Changing an antibody against a bacterial sulfur carrier

The target is the sulfur carrier subunit of bacterial molybdopterin synthase, a small protein that delivers sulfur for making the molybdenum cofactor. The binder is an antibody Fv, the paired variable domains of a heavy and a light chain.

Target sequence: MKITLKTFAQLREKTGRGQIELELPEQATLETCLKAFLQQFPELEQDLKHTRLALNQRYVRDLTTPLKTNDEVALIPPVSGG

Starting antibody: VH: EVQLEQSGAELMKPGASVKISCKATGYTYEEGEFEWIKQRPGHSLEWIGEIAPDYGQSYYNEKVKGKVTFTADASSNTAYMQLSSLTSEDSAVYYCARSNNSDSYWGQGTTLTVSS VL: DIELTQSPATLSVTPGDSVSLSCRASQSVSEYLHWYQQKSHESPRLLIKYADELVSGIPSRFSGSGSGTDFTLSINSVETEDFGVYFCQQVYSAPLTFGGGTKLDIK

A model of the two together, with the target as the first chain:
């Protein structure tokens, strides 16, 4: 299945992209998506662990959430206070 | 420093409803979730659920569906948890918590006693 | 729901001893596990996030390790202020369940 991964803030800067297309296995979950991202950007593991997630513009907590073709996953790192 | 201040202790009768508040002060950013946790005397911590005010979304533990309602006022950085149809099993300390990427902030707890 | 089993339930030690506390998940939670300390009549305090990341301001005698289903909180040279109850919490899948706790008592 094909999904779109959206990056913001330092993730956008460090990847050089605001949008990444990923090809995932059938039955993929949100965790599957995060692991595929780390295969391309292994140095971002710590950044990713502290990131809020949205699936199709809805906040999601559960990493076991199943994905569907053309889903959009947003990686929203925390904004520094101040 | 971020601090969470919860409303005071409550003594309630069975069948009543109660609303507990949690106000965040000393805030360094406005995004994030308010989580609610229950602790009965001598028991472990039980995750009740959370509200994400910036998304207008709540998640409830299935075990408390119909018992608990979350609301929030993002402009005052305050979350609320309402418990309805109180029973003695609702007697507990209730905590609110917020997390960021560096720290976790917990309120002081609100003791609820449900007694005849 | 992901069940977290903590062992032992109670651990009695003398200050200066080193201890390890176990948390086992009923299924993999990857590294999405936190450790808390709760002293009597106090709110829980976060010690370790994401299995092994020490929270700012927590003494370096605390450390965490593990991934998947088996996690350990270690306290090197226990001090008197460390007595209390320790909880693990998984933050992998809702509901974000807690373990039953390990009570650390003075011998």
């Amino acid at each position: 299945m094909k999904i779109t991964l959206k990056t913001f803030a330092q993730l956008r800067e460090k990847t050089g992209r605001g949008q990444i297309e990923l090809e995932l296995p059938e039955q993929a979950t949100l965790e599957t998506c995060l692991k595929a991202f780390l295969q391309q950007f292994p140095e971002l593991e710590q950044d990713l662990k502290h990131t809020r997630l949205a699936l199709n513009q809805r906040y999601v907590r559960d990493l076991t959430t199943p994905l569907k073709t053309n889903d959009e996953v947003a990686l929203i790192p925390p904004v520094s206070g101040g | 420093e971020v601090q969470l201040e919860q409303s005071g202790a409550e003594l309630m009768k069975p069948g009543a409803s109660v609303k507990i508040s949690c106000k965040a002060t000393g805030y360094t950013y406005e995004e994030g979730e308010f989580e609610w946790i229950k602790q009965r005397p001598g028991h472990s911590l039980e995750w009740i659920g959370e509200i994400a005010p910036d998304y207008g979304q709540s998640y409830y533990n299935e075990k408390v569906k119909g018992k608990v309602t979350f609301t929030a006022d993002a402009s005052s950085n305050t979350a609320y948890m309402q418990l309805s149809s109180l029973t003695s099993e609702d007697s507990a300390v209730y905590y609110c918590a917020r997390s960021n990427n560096s720290d976790s902030y917990w309120g002081q707890g609100t003791t609820l006693t449900v007694s005849s | 729901d992901i069940e977290l089993t903590q062992s032992p339930a109670t651990l009695s030690v003398t200050p200066g001893d080193s201890v390890s506390l176990s948390c086992r998940a009923s299924q993999s939670v990857s590294e999405y596990l936190h450790w808390y300390q709760q002293k009597s009549h106090e709110s829980p305090r976060l010690l370790i996030k994401y299995a092994d990341e020490l929270v700012s301001g927590i003494p370096s005698r605390f450390s965490g390790s593990g991934s998947g289903t088996d996690f350990t909180l270690s306290i090197n040279s226990v001090e008197t202020e460390d007595f209390g109850v320790y909880f693990c919490q998984q933050v992998y899948s809702a509901p974000l369940t807690f373990g039953g706790g390990t009570k650390l008592d003075i011998k």

The site takes in a target loop from Gln57 to Thr64, a neighbouring strand bearing Arg52, and helical residues including Glu31, Gln46, Lys49 and His50. Numbering runs sequentially along each chain and follows no antibody scheme.

All structures and outcomes here come from computer prediction, and none has been measured in an experiment. Each step makes a pair of replacements in the template, the best design so far, and is judged against it.

Step 1. Heavy-chain Gln57 to Tyr is paired with light-chain Asp52 to Gln. Gln57 rests against target Arg58 and Tyr59 and hydrogen-bonds to the latter's backbone, while Asp52 has no lasting contact. The variant underperforms badly in silico, with no reliable docking arrangement. Losing the glutamine's hydrogen bond is a plausible cause, though the light-chain change may contribute.

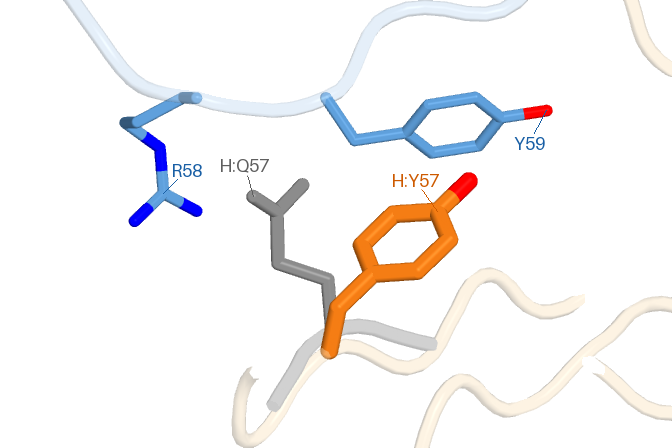
Heavy-chain Gln57 to Tyr, overlaid on the template's pose near target Arg58 and Tyr59, with the old side chain gray, the new one orange and target residues blue. Throughout, dashed lines are the polar contacts of just the one model drawn; the text follows the consensus of the predictions, so the two can differ.

Step 2. The replacements are light-chain Tyr32 to Val and Leu96 to Asp, at positions that lie against target Leu63 and Arg61, respectively. The pair is predicted to be strongly deleterious, and the antibody finds no convincing placement. Valine may be too short to reach Leu63. Aspartate could in principle pair with Arg61, but it removes nonpolar surface and may bury a charge.

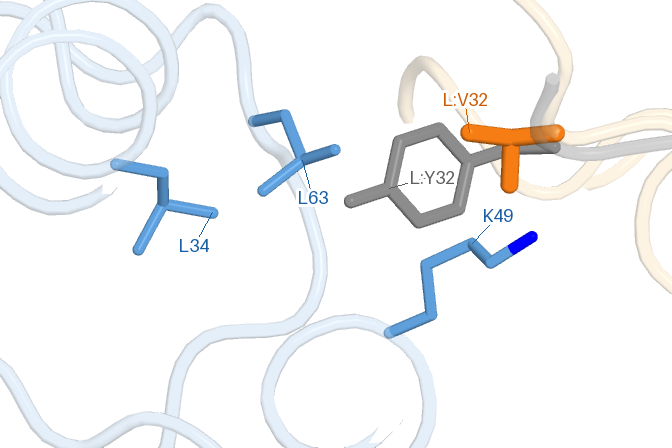
Light-chain Tyr32 to Val, overlaid on the template's pose with target Leu34, Lys49 and Leu63.

Step 3. Heavy-chain Tyr55 to Leu comes with light-chain Ser93 to Asn. The tyrosine leans on target Arg52 and Tyr59, and the serine hydrogen-bonds to target Asp62. This design ranks far lower, and its binding mode is uncertain. An aromatic face suits both arginine and tyrosine neighbours, so leucine may be a poor substitute, but the two effects cannot be separated.

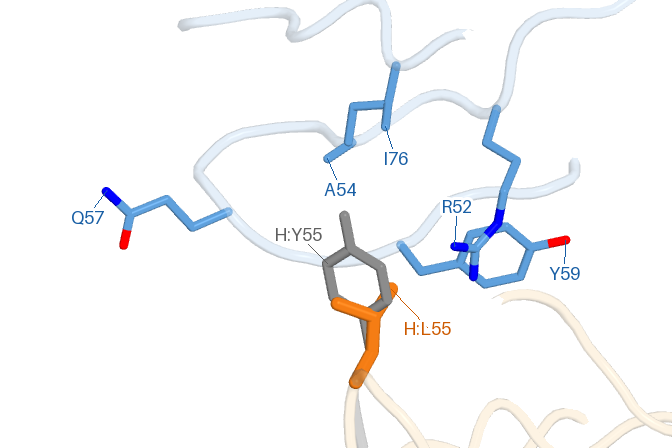
Heavy-chain Tyr55 to Leu, overlaid on the template's pose among target Arg52, Ala54, Gln57, Tyr59 and Ile76.

Step 4. Heavy-chain Gly32 to Leu joins light-chain Tyr92 to Glu. Gly32 only grazes target Arg52. Tyr92 hydrogen-bonds to target Glu31, nestles against it, Leu63 and Thr64, and shares a backbone hydrogen bond with Leu63. The variant is predicted to bind much more weakly, and no dependable complex emerges. Glutamate probably sacrifices the ring's packing while facing a like charge, and leucine may not fit where glycine sat.

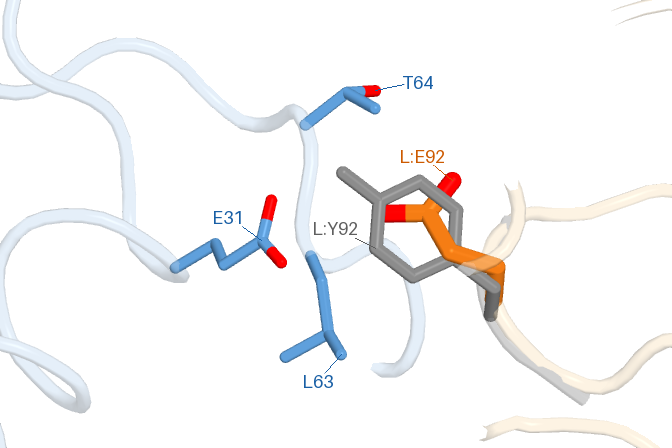
Light-chain Tyr92 to Glu, overlaid on the template's pose beside target Glu31, Leu63 and Thr64.

Step 5. Here the changes are heavy-chain Glu31 to Met and, in the framework, light-chain Lys49 to Thr. The old residues just brush target Arg52 and His50, respectively. The design falls far below the template in silico and has no trustworthy pose. Such faint contacts do not explain the drop, although an acid near Arg52 might help at a distance.

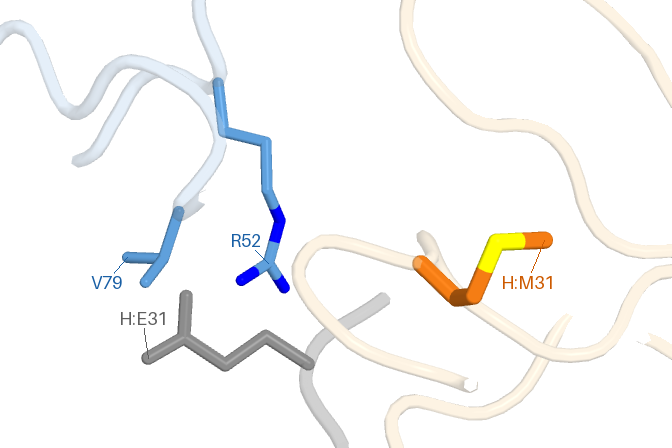
Heavy-chain Glu31 to Met, overlaid on the template's pose near target Arg52 and Val79.

Step 6. Heavy-chain Tyr29 to Arg accompanies light-chain Lys49 to Asp. Tyr29 is at the fringe of target Val79, and Lys49 at the fringe of target His50. The pair outperforms the template in silico, and both replacements are carried forward. Arg29 lies against target Pro78, while Asp49 still hardly meets His50. Light-chain Glu53 gains a hydrogen bond to target Gln46, but light-chain Glu31 loses its salt bridge to target Lys49, and heavy-chain Asn101 stops packing against His50. An acid may suit the surroundings of target Lys49 and His50 better than a base, though either replacement could be responsible.

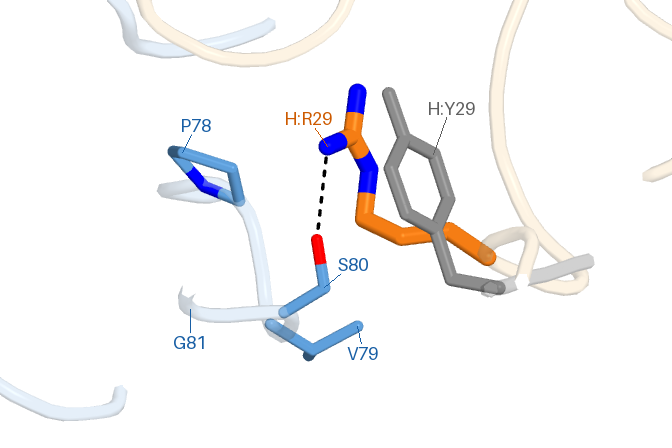
Heavy-chain Tyr29 to Arg beside target Pro78, Val79, Ser80 and Gly81.

Step 7. Light-chain Tyr50 to Ile is combined with light-chain Ser93 to Asn. Tyr50 covers target Lys49 and His50 and hydrogen-bonds to the lysine's backbone, and Ser93 bonds to target Asp62. The result is predicted to bind worse. Ile50 keeps only the packing against Lys49. Asn93 gives up the serine's bond but rests against Asp62 and forms hydrogen bonds with target Leu63 and Thr64, while light-chain Asp49 and Ala94 pick up bonds to His50 and Asp62. The new bonds apparently fail to make up for what the tyrosine and serine supplied.

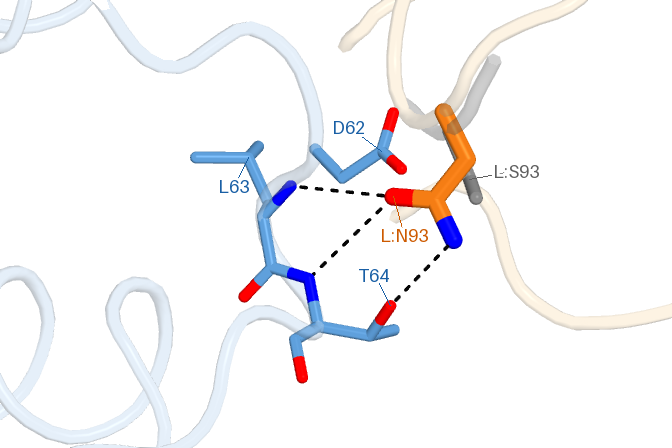
Light-chain Ser93 to Asn next to target Asp62, Leu63 and Thr64.

Step 8. Heavy-chain Ser102 to Ala and light-chain Asp49 to Thr both alter residues that skim target His50. The variant ranks lower. Both new side chains remain marginal there, while elsewhere heavy-chain Tyr55 gains contact with target Gln57 and heavy-chain Glu35 loses a salt bridge to target Arg61. That loss, or the removal of the acid at position 49, may account for the decline.

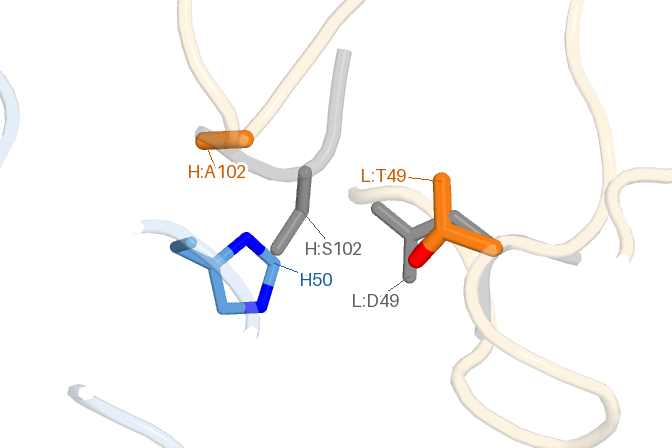
Heavy-chain Ser102 to Ala and light-chain Asp49 to Thr near target His50.

Step 9. Heavy-chain Tyr59 to Arg is tried with light-chain Tyr32 to Val. The heavy-chain tyrosine sits against target Tyr59 and Arg61 and hydrogen-bonds to the former's backbone, while Tyr32 touches target Leu63. Predicted binding is much worse, with no settled orientation. The new arginine may repel Arg61, but Val32 also appears in step 2 and could be costly in itself.

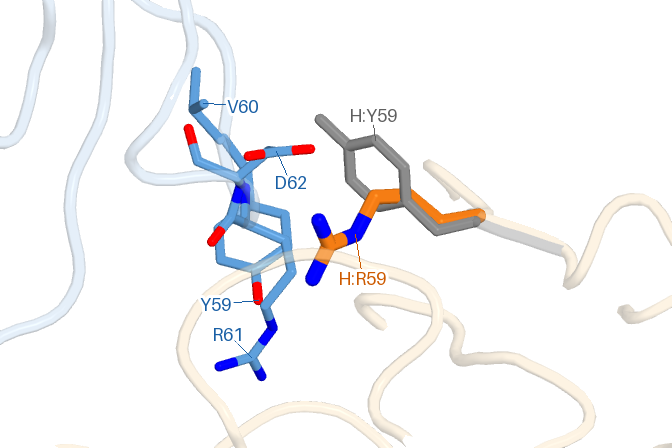
Heavy-chain Tyr59 to Arg, overlaid on the template's pose along target Tyr59, Val60, Arg61 and Asp62.

Step 10. This step makes light-chain Tyr50 to Phe and Tyr92 to Asp. Tyr50 hydrogen-bonds to the backbone of target Lys49, and Tyr92 engages target Glu31, Leu63 and Thr64. The combination is predicted to be severely deleterious, leaving the complex poorly defined. Phenylalanine lacks the hydrogen-bonding hydroxyl, and aspartate, like glutamate in step 4, puts an acid near Glu31. Either could be to blame.

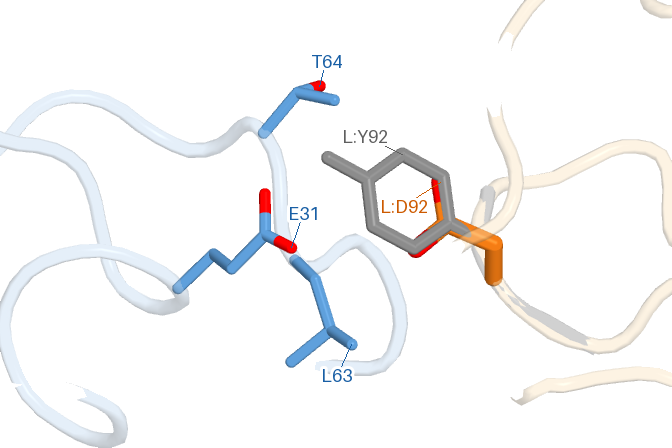
Light-chain Tyr92 to Asp, overlaid on the template's pose by target Glu31, Leu63 and Thr64.

Step 11. Heavy-chain Glu31 to Asp goes with light-chain Leu96 to Ile. Glu31 makes only glancing contact with target Arg52, and Leu96 presses against target Arg61. The design is predicted to bind more tightly and becomes the template. Both new residues keep the old contacts. Light-chain Ala94 now meets target Asp62 through packing and a backbone hydrogen bond, while heavy-chain Glu33 loses its salt bridge to Arg61. Keeping the chemistry while changing the shape may let the light-chain loop settle closer, though neither replacement is tested alone.

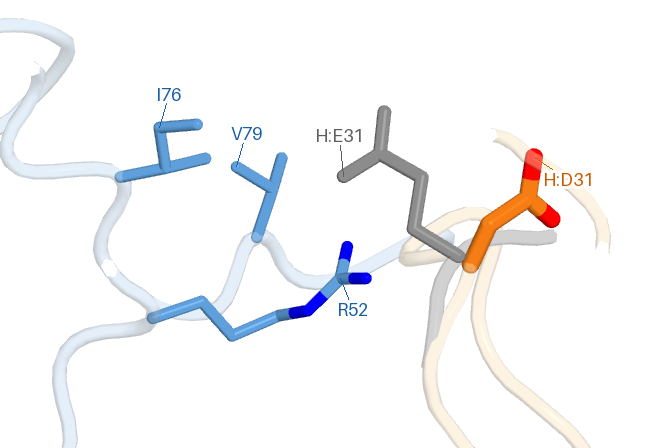
Heavy-chain Glu31 to Asp with target Arg52, Ile76 and Val79.

Step 12. The heavy chain receives Arg29 to Tyr, a reversion, and Glu33 to Gln. Arg29 now touches target Gly81, while Glu33 forms a salt bridge with target Arg52 and lies against target Tyr59. The pair is predicted to be neutral, so the template stays. Tyr29 has no persistent contact, Gln33 hydrogen-bonds to both Arg52 and Tyr59, and heavy-chain Asn101 swaps a backbone bond to target His50 for packing. Hydrogen bonds may stand in for the salt bridge, or a gain at one position may cancel a loss at the other.

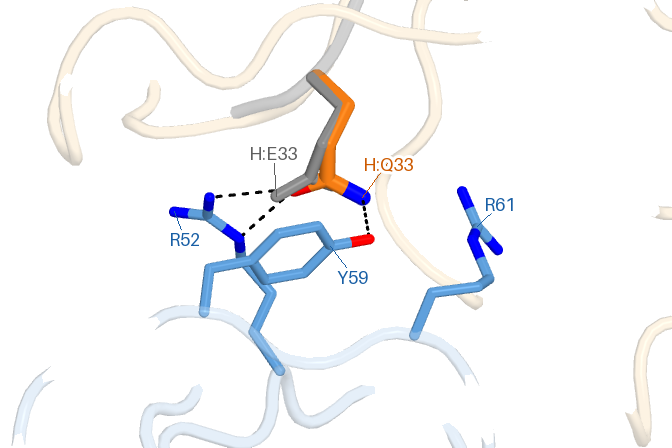
Heavy-chain Glu33 to Gln among target Arg52, Tyr59 and Arg61.

Step 13. Arginine enters twice, as heavy-chain Gln57 to Arg and light-chain Tyr92 to Arg. Gln57 holds target Arg58 and Tyr59, and Tyr92 holds target Glu31, Leu63 and Thr64. The variant ranks much lower, and the antibody docks differently. Heavy-chain Arg57 forms a salt bridge with target Asp71 and light-chain Arg92 with Glu31, but each is also close to a target lysine, Lys68 and Lys35 respectively. Charge pairing seems a poor exchange for the original fit along the loop.

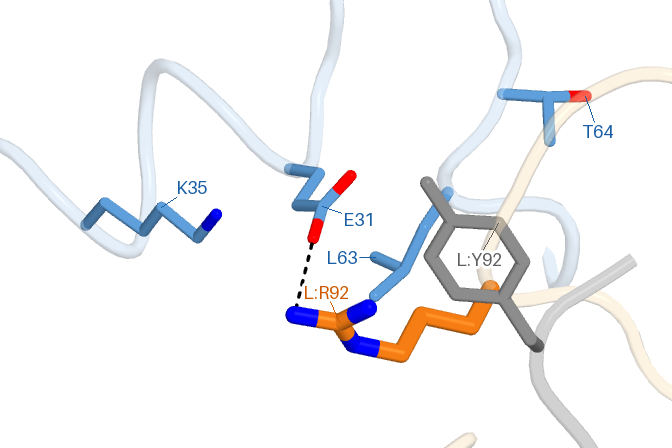
Light-chain Tyr92 to Arg with target Glu31, Lys35, Leu63 and Thr64.

Step 14. Heavy-chain Glu30 to Ile is coupled with light-chain Ser93 to Leu. Glu30 lightly touches target Arg52 and Val79, and Ser93 hydrogen-bonds to target Asp62. In silico the design underperforms by a wide margin, without a credible bound structure. Leucine cannot supply the serine's bond, and isoleucine removes an acid near Arg52, so both may hurt.

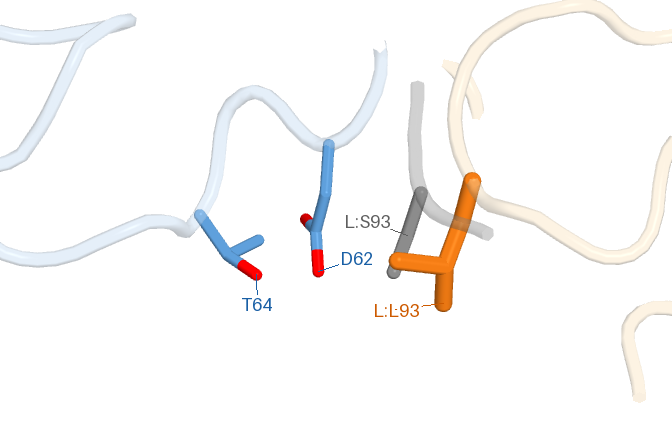
Light-chain Ser93 to Leu near target Asp62 and Thr64.

Step 15. The replacements are heavy-chain Glu30 to Met and Glu33 to Trp. Glu30 is peripheral to target Arg52 and Val79, whereas Glu33 pairs with Arg52 and contacts target Tyr59. The variant is predicted to bind far more weakly. Met30 makes no stable contact, and Trp33 touches only Tyr59. Heavy-chain Glu50 loses its hold on Tyr59, and heavy-chain Tyr55 leaves Arg52. The bulky ring probably disturbs its neighbours, and Arg52 also loses nearby negative charge.

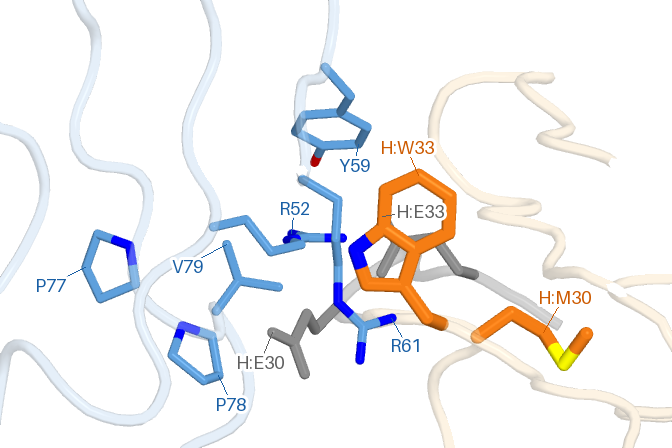
Heavy-chain Glu33 to Trp and Glu30 to Met, with target Arg52, Tyr59, Arg61 and Pro77 to Val79.

Step 16. Heavy-chain Glu50 to Trp is made with light-chain Glu53 to Tyr. Each glutamate has a salt bridge and a hydrogen bond: Glu50 with target Arg61 and Tyr59, and Glu53 with target Lys49 and Gln46. The pair ranks far lower, and its placement is unresolved. Large neutral rings likely deprive those basic residues of their partners and may crowd the interface.

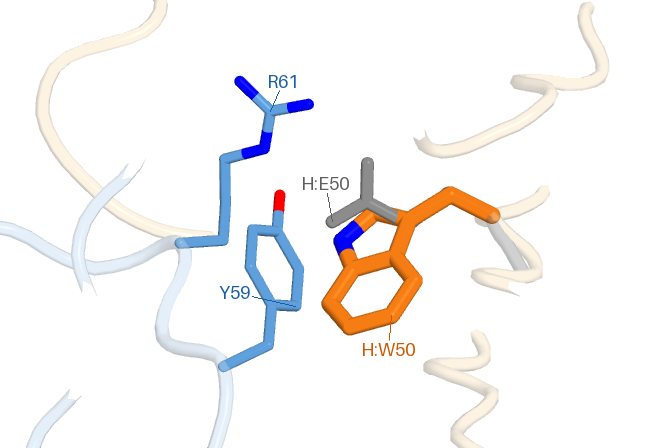
Heavy-chain Glu50 to Trp, overlaid on the template's pose beside target Tyr59 and Arg61.

Step 17. Heavy-chain Glu33 to Gln returns, now with light-chain Ala94 to Gln. Glu33 engages target Arg52 and Tyr59, while Ala94 rests on target Asp62 and bonds to it through the backbone. The pair is predicted to be beneficial, and both replacements are kept. Gln33 again hydrogen-bonds to Arg52 and Tyr59, and Gln94 preserves the alanine's contacts. The difference from step 12 could come from Gln94 or from retaining heavy-chain Arg29, and the contacts do not settle which.

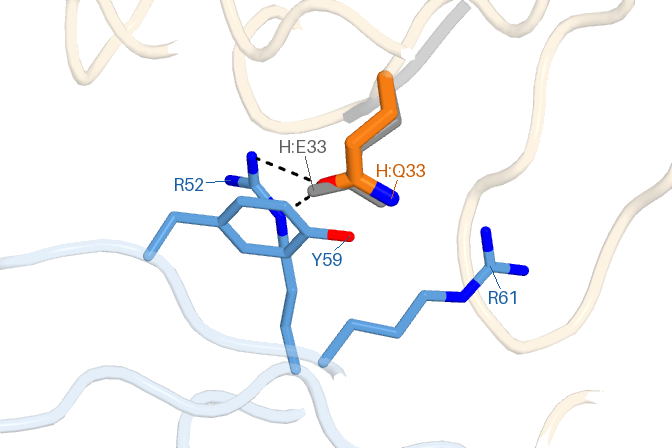
Heavy-chain Glu33 to Gln with target Arg52, Tyr59 and Arg61.

The design from step 17 is the best overall. It ranks far above the starting antibody and has a confidently predicted interface. It carries heavy-chain Arg29, Asp31 and Gln33, and light-chain Asp49, Gln94 and Ile96.

Final antibody: VH: EVQLEQSGAELMKPGASVKISCKATGYTREDGQFEWIKQRPGHSLEWIGEIAPDYGQSYYNEKVKGKVTFTADASSNTAYMQLSSLTSEDSAVYYCARSNNSDSYWGQGTTLTVSS VL: DIELTQSPATLSVTPGDSVSLSCRASQSVSEYLHWYQQKSHESPRLLIDYADELVSGIPSRFSGSGSGTDFTLSINSVETEDFGVYFCQQVYSQPITFGGGTKLDIK

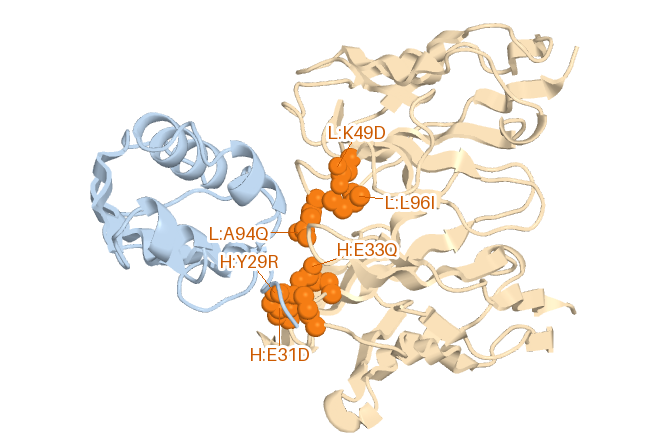
The whole final complex, with the target pale blue, the binder pale orange and side chains that differ from the start as orange spheres.

What does this target want from a binder? Since replacements come in pairs, the preference at any one position is an inference. Around target Tyr59 and Arg52, the predictions favor heavy-chain tyrosines at 55 and 59, glutamine at 57, and glutamine or glutamate at 33. They also favor acids facing the basic residues: heavy-chain Asp54 at Arg52, with acids nearby at 30 and 31, heavy-chain Glu35 and Glu50 at Arg61, and light-chain Glu53 at Lys49.

On the light chain, the favored designs keep Tyr32 and Tyr92 against target Leu63, Tyr50 against target Lys49, and a small hydrogen-bond donor, Ser93, beside target Asp62. Gln94 also meets Asp62, an aliphatic side chain at 96 lies against Arg61, and aspartate is favored at 49.

The predictions argue against charged residues at light-chain 92, smaller or charged substitutes for the contact tyrosines, and bulky rings in place of the salt-bridging glutamates. They lean toward modest changes around the edges of the interface, with its aromatic contacts and polar network preserved.